The starting design is an antibody Fv, a pair of heavy and light variable domains, and the prediction cannot settle on how it sits against its target. That target is SdhE, a bacterial FAD assembly factor.

Target sequence: MANRSKLQWLCRRGSLELDIILSRYLERCYDEAPAAEQFLFEALLDLPDTELQRFFIGGQDPIDGGILKIVRTIRSLSAITS

Starting design: VH: QVQLQESGPGLVKPSETLSLTCTVSGFSISDENWHWVRQAPGKGLEWLGVIYPQGVADYNTPFTSRLTISVDTSKNQFSLKLSSVTAADTAVYYCARHDNGGNVHWGQGTLVTVSS VL: EIVLTQSPDFQSVTPKEKVTITCRASQSVYIFLHWYQQKPDQSPKLLIKHISYLASGIPSRFSGSGSGTDFTLTINSLEAEDAATYYCQQIHSGLWTFGQGTKLEIK

Predicted complex (target, then binder):
Amino acid sequence: MANRSKLQWLCRRGSLELDIILSRYLERCYDEAPAAEQFLFEALLDLPDTELQRFFIGGQDPIDGGILKIVRTIRSLSAITS
Amino acid sequence: QVQLQESGPGLVKPSETLSLTCTVSGFSISDENWHWVRQAPGKGLEWLGVIYPQGVADYNTPFTSRLTISVDTSKNQFSLKLSSVTAADTAVYYCARHDNGGNVHWGQGTLVTVSS
Amino acid sequence: EIVLTQSPDFQSVTPKEKVTITCRASQSVYIFLHWYQQKPDQSPKLLIKHISYLASGIPSRFSGSGSGTDFTLTINSLEAEDAATYYCQQIHSGLWTFGQGTKLEIK
Repeated sequence: MANRSKLQWLCRRGSLELDIILSRYLERCYDEAPAAEQFLFEALLDLPDTELQRFFIGGQDPIDGGILKIVRTIRSLSAITS
Repeated sequence: QVQLQESGPGLVKPSETLSLTCTVSGFSISDENWHWVRQAPGKGLEWLGVIYPQGVADYNTPFTSRLTISVDTSKNQFSLKLSSVTAADTAVYYCARHDNGGNVHWGQGTLVTVSS
Repeated sequence: EIVLTQSPDFQSVTPKEKVTITCRASQSVYIFLHWYQQKPDQSPKLLIKHISYLASGIPSRFSGSGSGTDFTLTINSLEAEDAATYYCQQIHSGLWTFGQGTKLEIK
């Protein structure tokens, strides 16, 4: 519970679009994700808002392969269509 | 201008509780993450912990049994209490703000001496 | 638990020389490696964030490089004002870890 409250706070970035994107992953995916993916999501939340906007709003890829993995996973949640 | 200022007693007796307050001006404490770091004389930087605006805190493992960090939003302050102090807790204590841009802003630091 | 180990602990250097300081992490820290400068009787000052990005107002003679577990801070042409102690730092989920520090003195 303490970890969840911290993560919910860290997902609040001051942009409605980022808040929705990050919170959706936390609510739907985080608890059941592999430990390595959980680690990467937590690391991602340490990035500045401008970097997150580049990745999720601007569509640009991070250079780091580990950060790229979690960015792609989060993007795929947004792109899911049936 | 954002300013951070540590305050509290400069001398604390062994076995007592060290109490420090960081007063924040120019910015609301409710919007950022707030850290305590200390530095014993001639030694390196040692992270103590962080408090988030909702009152959730994380502590460095050696301090989990002795350290409490709290926030008072009405005074725009956050505080440190370290119980059962010894001479090993003598240090300069810094408060710091970690903003959403990835920058860190430091207070000036205050020396606390633990002596009988 | 992540441990950051700097090398060397101490270095006496001549102005205008190139200086390198290394930081090794006990496991991959991805890009979350930062560098601080601390002059005597002063608060720490952020130099470089995310391996290689200079903080605002930091002279271009400072640079950072590395990946994964091995990182380097470089001062390309040392100035007298660069005499200080340098720390690497790792951040994960709001938790901070510092290296033990590297002290640079001017000869």

Every structure and binding verdict here is predicted, and none is measured. Residues are numbered sequentially along each chain, not by an antibody scheme. Binder residues are marked heavy or light, and the rest belong to the target. Each step is compared with the reference, the best design so far.

## Step 1: heavy G101E

Does the heavy G101E variant lose affinity for the target? No, it is predicted to gain affinity, and it becomes the reference. The Fv now settles into place, with this CDR-H3 glutamate just grazing target P48 and T50. So faint a contact does not explain the gain.

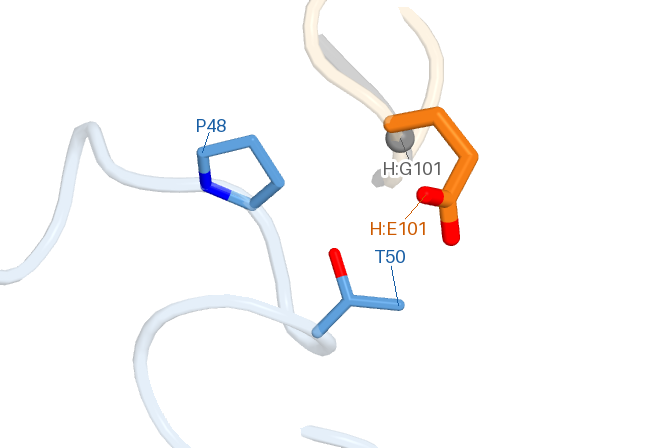
Heavy G101E beside target P48 and T50, with the old side chain gray, the new one orange and the target's residues blue. Dashes in these pictures mark polar contacts in a single prediction; the text follows the consensus of the predictions, so the two can differ.

## Step 2: light F32Y

Is light F32Y a help, a hindrance, or neither? A large hindrance, by prediction. In the reference, this CDR-L1 phenylalanine rests against target A43, D46, L47 and I67. Tyrosine adds only a hydroxyl, yet the Fv can no longer be placed reliably, perhaps because this mostly nonpolar patch has no room for it.

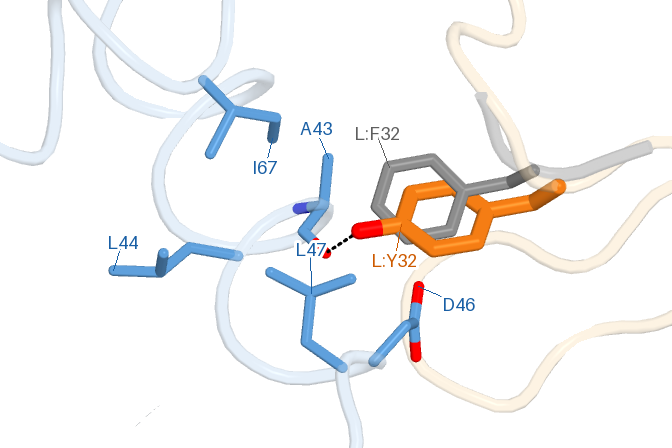
Light F32Y among target A43, L44, D46, L47 and I67.

## Step 3: heavy E101D + light S93R + light G94A

Does this trio improve, impair or maintain binding? It is expected to impair binding severely. In the reference's CDR-L3, light S93 hydrogen-bonds to target K6, and the backbones of light S93 and G94 both bond to target D46. The variant has no dependable placement. Arginine might repel K6, or alanine might strain the loop, but no single replacement can be blamed.

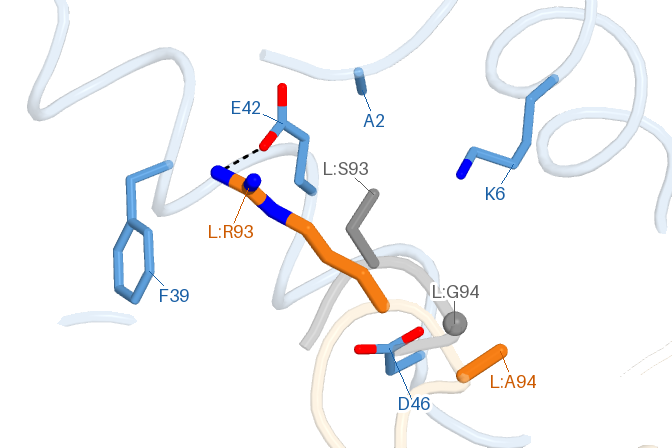
Light S93R + G94A near target K6, E42 and D46.

## Step 4: heavy Y52L

Tighter or looser binding after heavy Y52L? Looser, as modelled. The CDR-H2 tyrosine lies against target K6 and W9, and with leucine the binding position becomes uncertain. A broad ring probably covers the lysine's chain and the tryptophan better than a smaller, branched group.

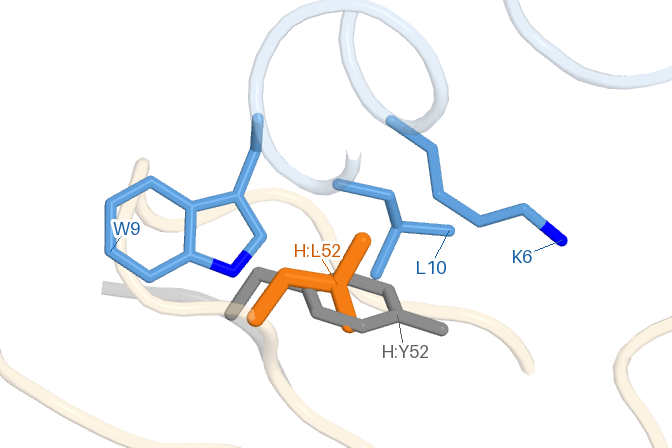
Heavy Y52L, overlaid on the earlier pose, with target K6, W9 and L10.

## Step 5: heavy D58E + light F32P + light S93N

Do these replacements damage binding? They don't; predicted binding is stable, and the reference stays. Heavy E58 keeps the salt bridge to target K6, while light N93 keeps the bonds to K6 and D46 and reaches E42. Light P32 retains only L47 from the phenylalanine's patch. New contacts, including light Y30 against D64 and I67, may compensate.

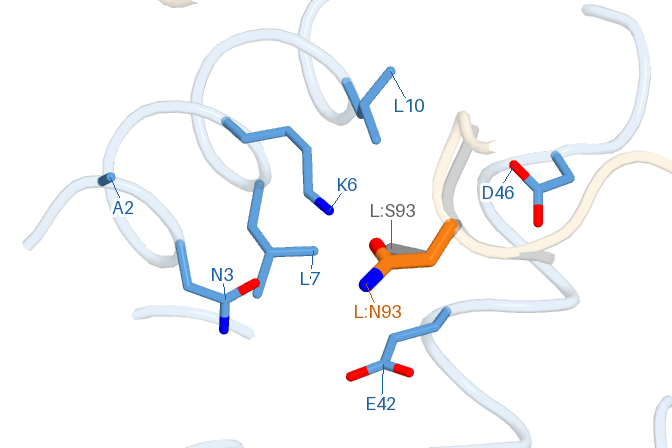
Light S93N with target K6, E42 and D46.

## Step 6: heavy D58W

Does heavy D58W outperform the reference? No, it is predicted to underperform badly. The aspartate forms a salt bridge with target K6, whereas the tryptophan variant finds no convincing fit. Lost charge and added bulk are both plausible causes.

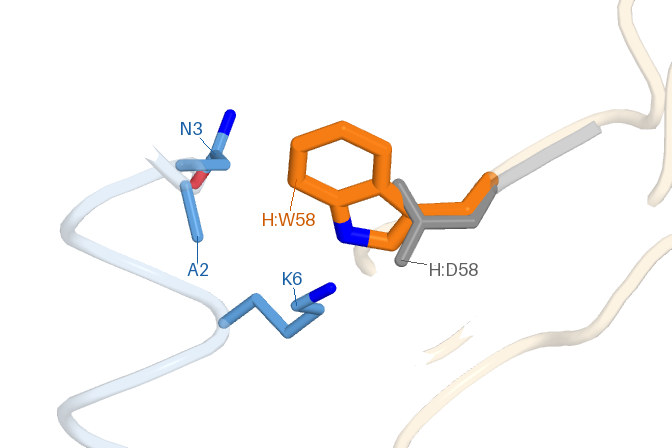
Heavy D58W, overlaid on the earlier pose, near target A2, N3 and K6.

## Step 7: light F32N

Does light F32N cost affinity? No, computed affinity rises sharply, and this variant becomes the reference. Asparagine trades the ring's contacts for a hydrogen bond to the backbone of target A43. Around it, light Y30 meets I67, light H50 bonds to the backbone of D46, and light I91 settles against D46. A compact polar side chain seems to let its neighbors close in.

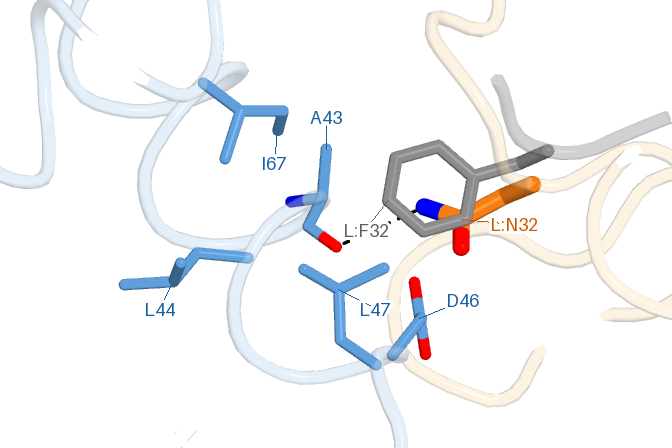
Light F32N beside target A43, D46, L47 and I67.

## Step 8: light V29Y

What is the verdict on light V29Y: help or hindrance? Neither, really, in the prediction, so the reference keeps valine. The valine has no consistent target contact, while tyrosine reaches target F39. Meanwhile light Y30 leaves F39, L40 and G66 for A43, so gains and losses may cancel.

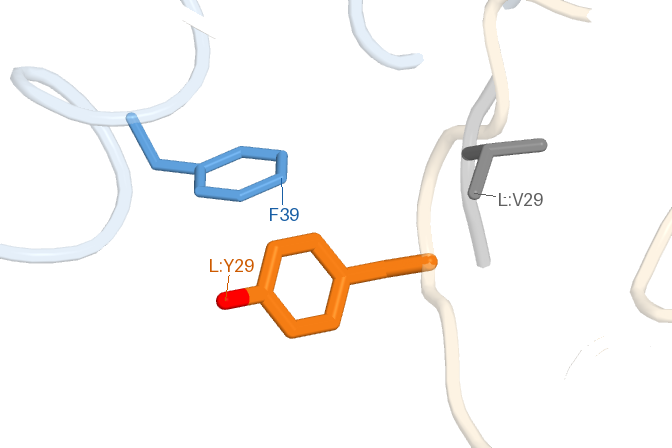
Light V29Y beside target F39, with the old binder overlaid on the new pose.

## Step 9: heavy D58L + heavy E101Y + light N32S

Should binding improve, decline or hold with this set? It is predicted to decline steeply, with no clear binding position left. In the reference, heavy D58 pairs with target K6, heavy E101 hydrogen-bonds to T50, and light N32 bonds to the A43 backbone. Leucine cannot form the salt bridge, but its share of the damage is unknown.

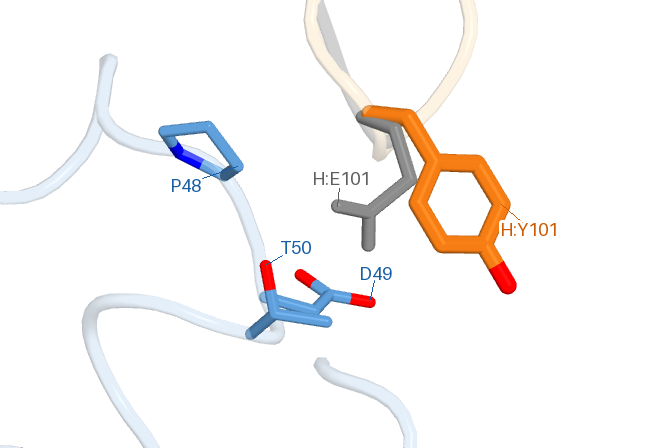
Heavy E101Y, overlaid on the earlier pose, with target P48, D49 and T50.

## Step 10: heavy Q54Y + light Y30D + light S93T

Is binding tighter or looser with these replacements? Much looser, by prediction, and the Fv's placement is unresolved. Beforehand, heavy Q54 contacts target S5 and W9, light S93 bonds to K6 and D46, and light Y30 covers F39, L40, G66 and I67. Aspartate looks ill suited to that greasy surface, though it is not tested alone.

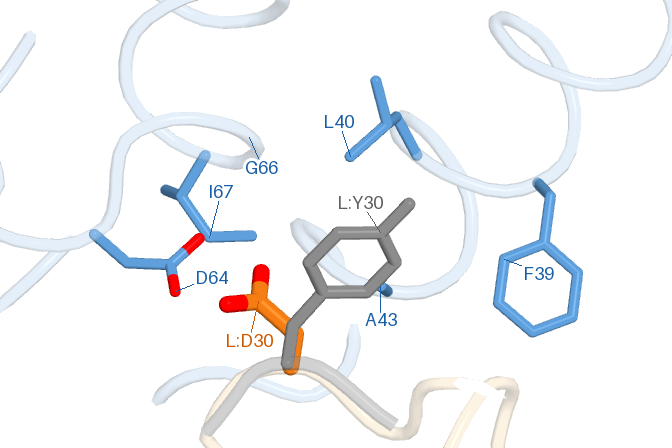
Light Y30D, overlaid on the earlier pose, among target F39, L40, G66 and I67.

## Step 11: heavy E32G + heavy Q54P + light V29Y

Does this combination harm binding? It doesn't; modelled binding improves, and all three replacements enter the reference. Heavy P54 gives up glutamine's bond to the target S5 backbone but stays against W9. Heavy G32 brushes W9 and light Y29 meets F39, where neither predecessor had a lasting contact. Heavy Y52 also gains L10, and heavy V56 gains N3. Since light V29Y alone was neutral, the heavy replacements probably contribute, perhaps by reshaping their loops.

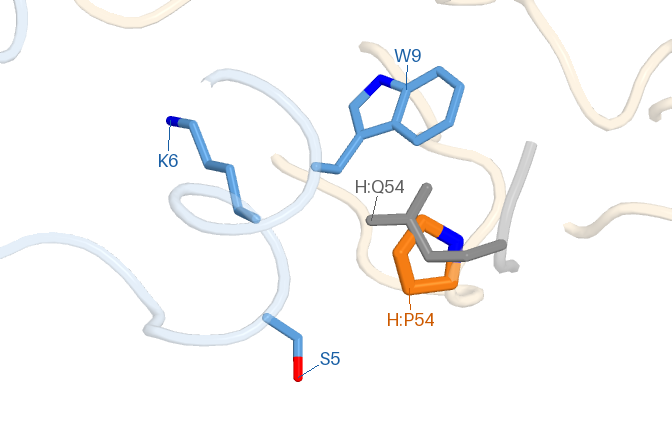
Heavy Q54P with target S5, K6 and W9.

## Step 12: heavy G32L + heavy E101Q + light Y30L

Does this variant bind better than the reference? No, its predicted binding is far worse. Heavy L32 still only skims target W9, and heavy Q101 removes a negative charge near D49 while making little contact. The clearest shift is at light 30, where tyrosine spans A43, D64 and I67 but leucine meets only F39. That loss is a reasonable, unproven suspect.

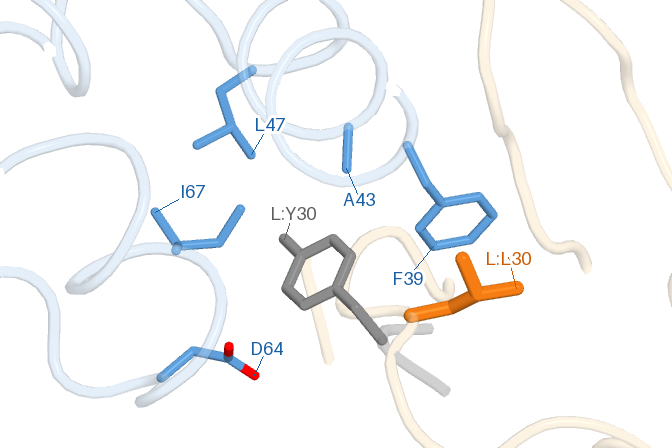
Light Y30L among target F39, A43, D64 and I67.

## Step 13: light S93K

Does the light S93K variant lose affinity? Yes, predicted affinity drops. Lysine keeps the backbone bonds to target K6 and D46, touches F39 and forms a salt bridge with E42. However, serine's side-chain bond to K6 disappears, and light H92 loses E42 and A43. The new salt bridge apparently does not repay those losses.

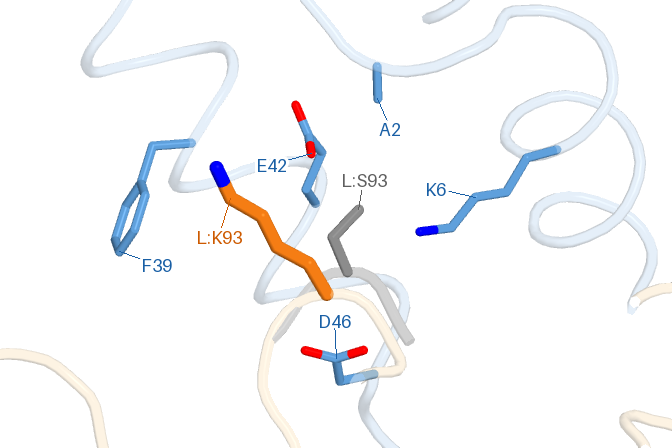
Light S93K near target K6, F39, E42 and D46.

## Step 14: heavy Y52I + heavy N100P + light Y30N

Will these replacements strengthen, weaken or maintain binding? They are expected to weaken it greatly, and no trustworthy arrangement emerges. They remove the heavy Y52 ring from target K6, W9 and L10, and the light Y30 ring from A43, D64 and I67. Proline may also disturb the backbone hydrogen bond between heavy N100 and D49. These effects cannot be separated.

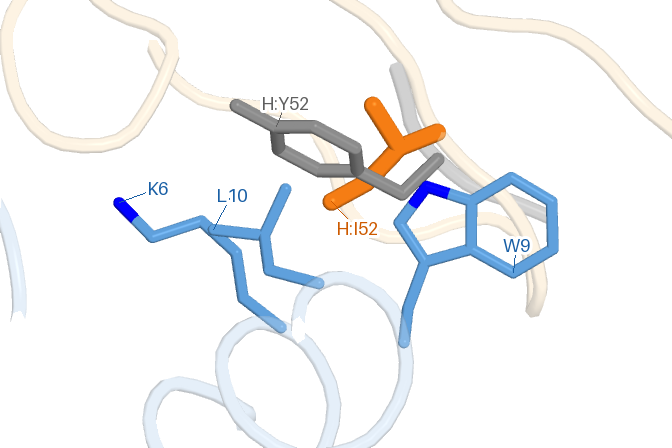
Heavy Y52I beside target K6, W9 and L10.

## Step 15: heavy E101H

Does heavy E101H help or hinder? Neither, as computed, so glutamate stays. Histidine removes the like charge near target D49 but only grazes P48. The tie suggests that a negative charge here is neither essential nor very costly.

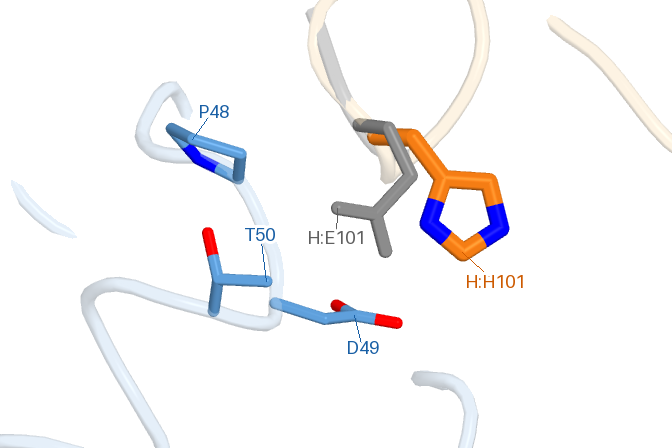
Heavy E101H with target P48, D49 and T50.

## Step 16: light S93Y

Tighter or looser after light S93Y? Predicted binding is about the same, and serine stays. Tyrosine preserves the backbone bonds to target K6 and D46. It trades serine's side-chain bonds to K6 and E42 for one to N3, and lies along K6, L7, L10 and E42. There appears to be room for a ring, but the wider contact brings no clear benefit.

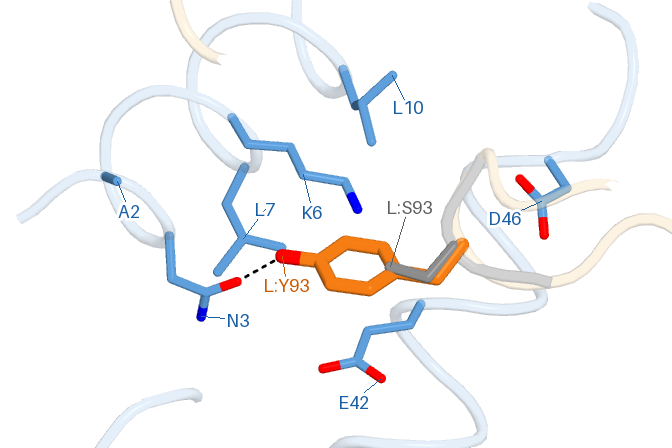
Light S93Y among target N3, K6, L7, L10, E42 and D46.

## Step 17: light L95Q

Does light L95Q damage binding? It doesn't; modelled binding holds steady, and the reference is unchanged. Both leucine and glutamine hardly reach target K6, which may be why polarity matters little here.

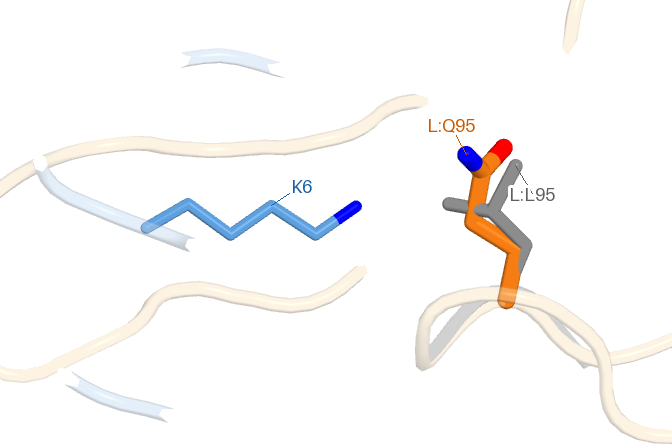
Light L95Q near target K6.

## The best design and what SdhE wants

The best design is the reference from step 11, carrying heavy E32G + Q54P + G101E and light V29Y + F32N. It is predicted to bind far better than the start, with a confidently modelled interface.

Its sequence: VH: QVQLQESGPGLVKPSETLSLTCTVSGFSISDGNWHWVRQAPGKGLEWLGVIYPPGVADYNTPFTSRLTISVDTSKNQFSLKLSSVTAADTAVYYCARHDNEGNVHWGQGTLVTVSS VL: EIVLTQSPDFQSVTPKEKVTITCRASQSYYINLHWYQQKPDQSPKLLIKHISYLASGIPSRFSGSGSGTDFTLTINSLEAEDAATYYCQQIHSGLWTFGQGTKLEIK

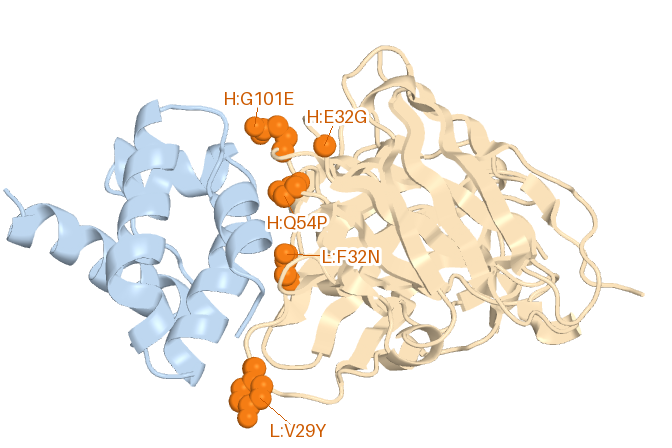
The whole final complex, with the target pale blue, the binder pale orange and side chains that differ from the start as orange spheres.

On the heavy chain, the predictions favor an aromatic ring at 52 against target K6, W9 and L10, and an acidic side chain at 58 to pair with K6. Heavy N33, P53 and P54 surround W9, while the backbone of heavy N100 bonds to D49. At heavy 101, glutamate beats glycine and histidine serves about as well.

On the light chain, they favor a compact asparagine at 32, and they retain tyrosine at 30 against target A43, D64 and I67, although replacements there failed only in combinations. Light Y29, H50, I91 and H92 extend the contact along the target from F39 to L47. The backbones of light 93 and 94 hold D46, with serine or tyrosine both acceptable at 93.

The predictions argue against tyrosine at light 32, lysine at light 93, leucine at heavy 52 and tryptophan at heavy 58. They also suggest judging each new contact by what its neighbors give up to accommodate it.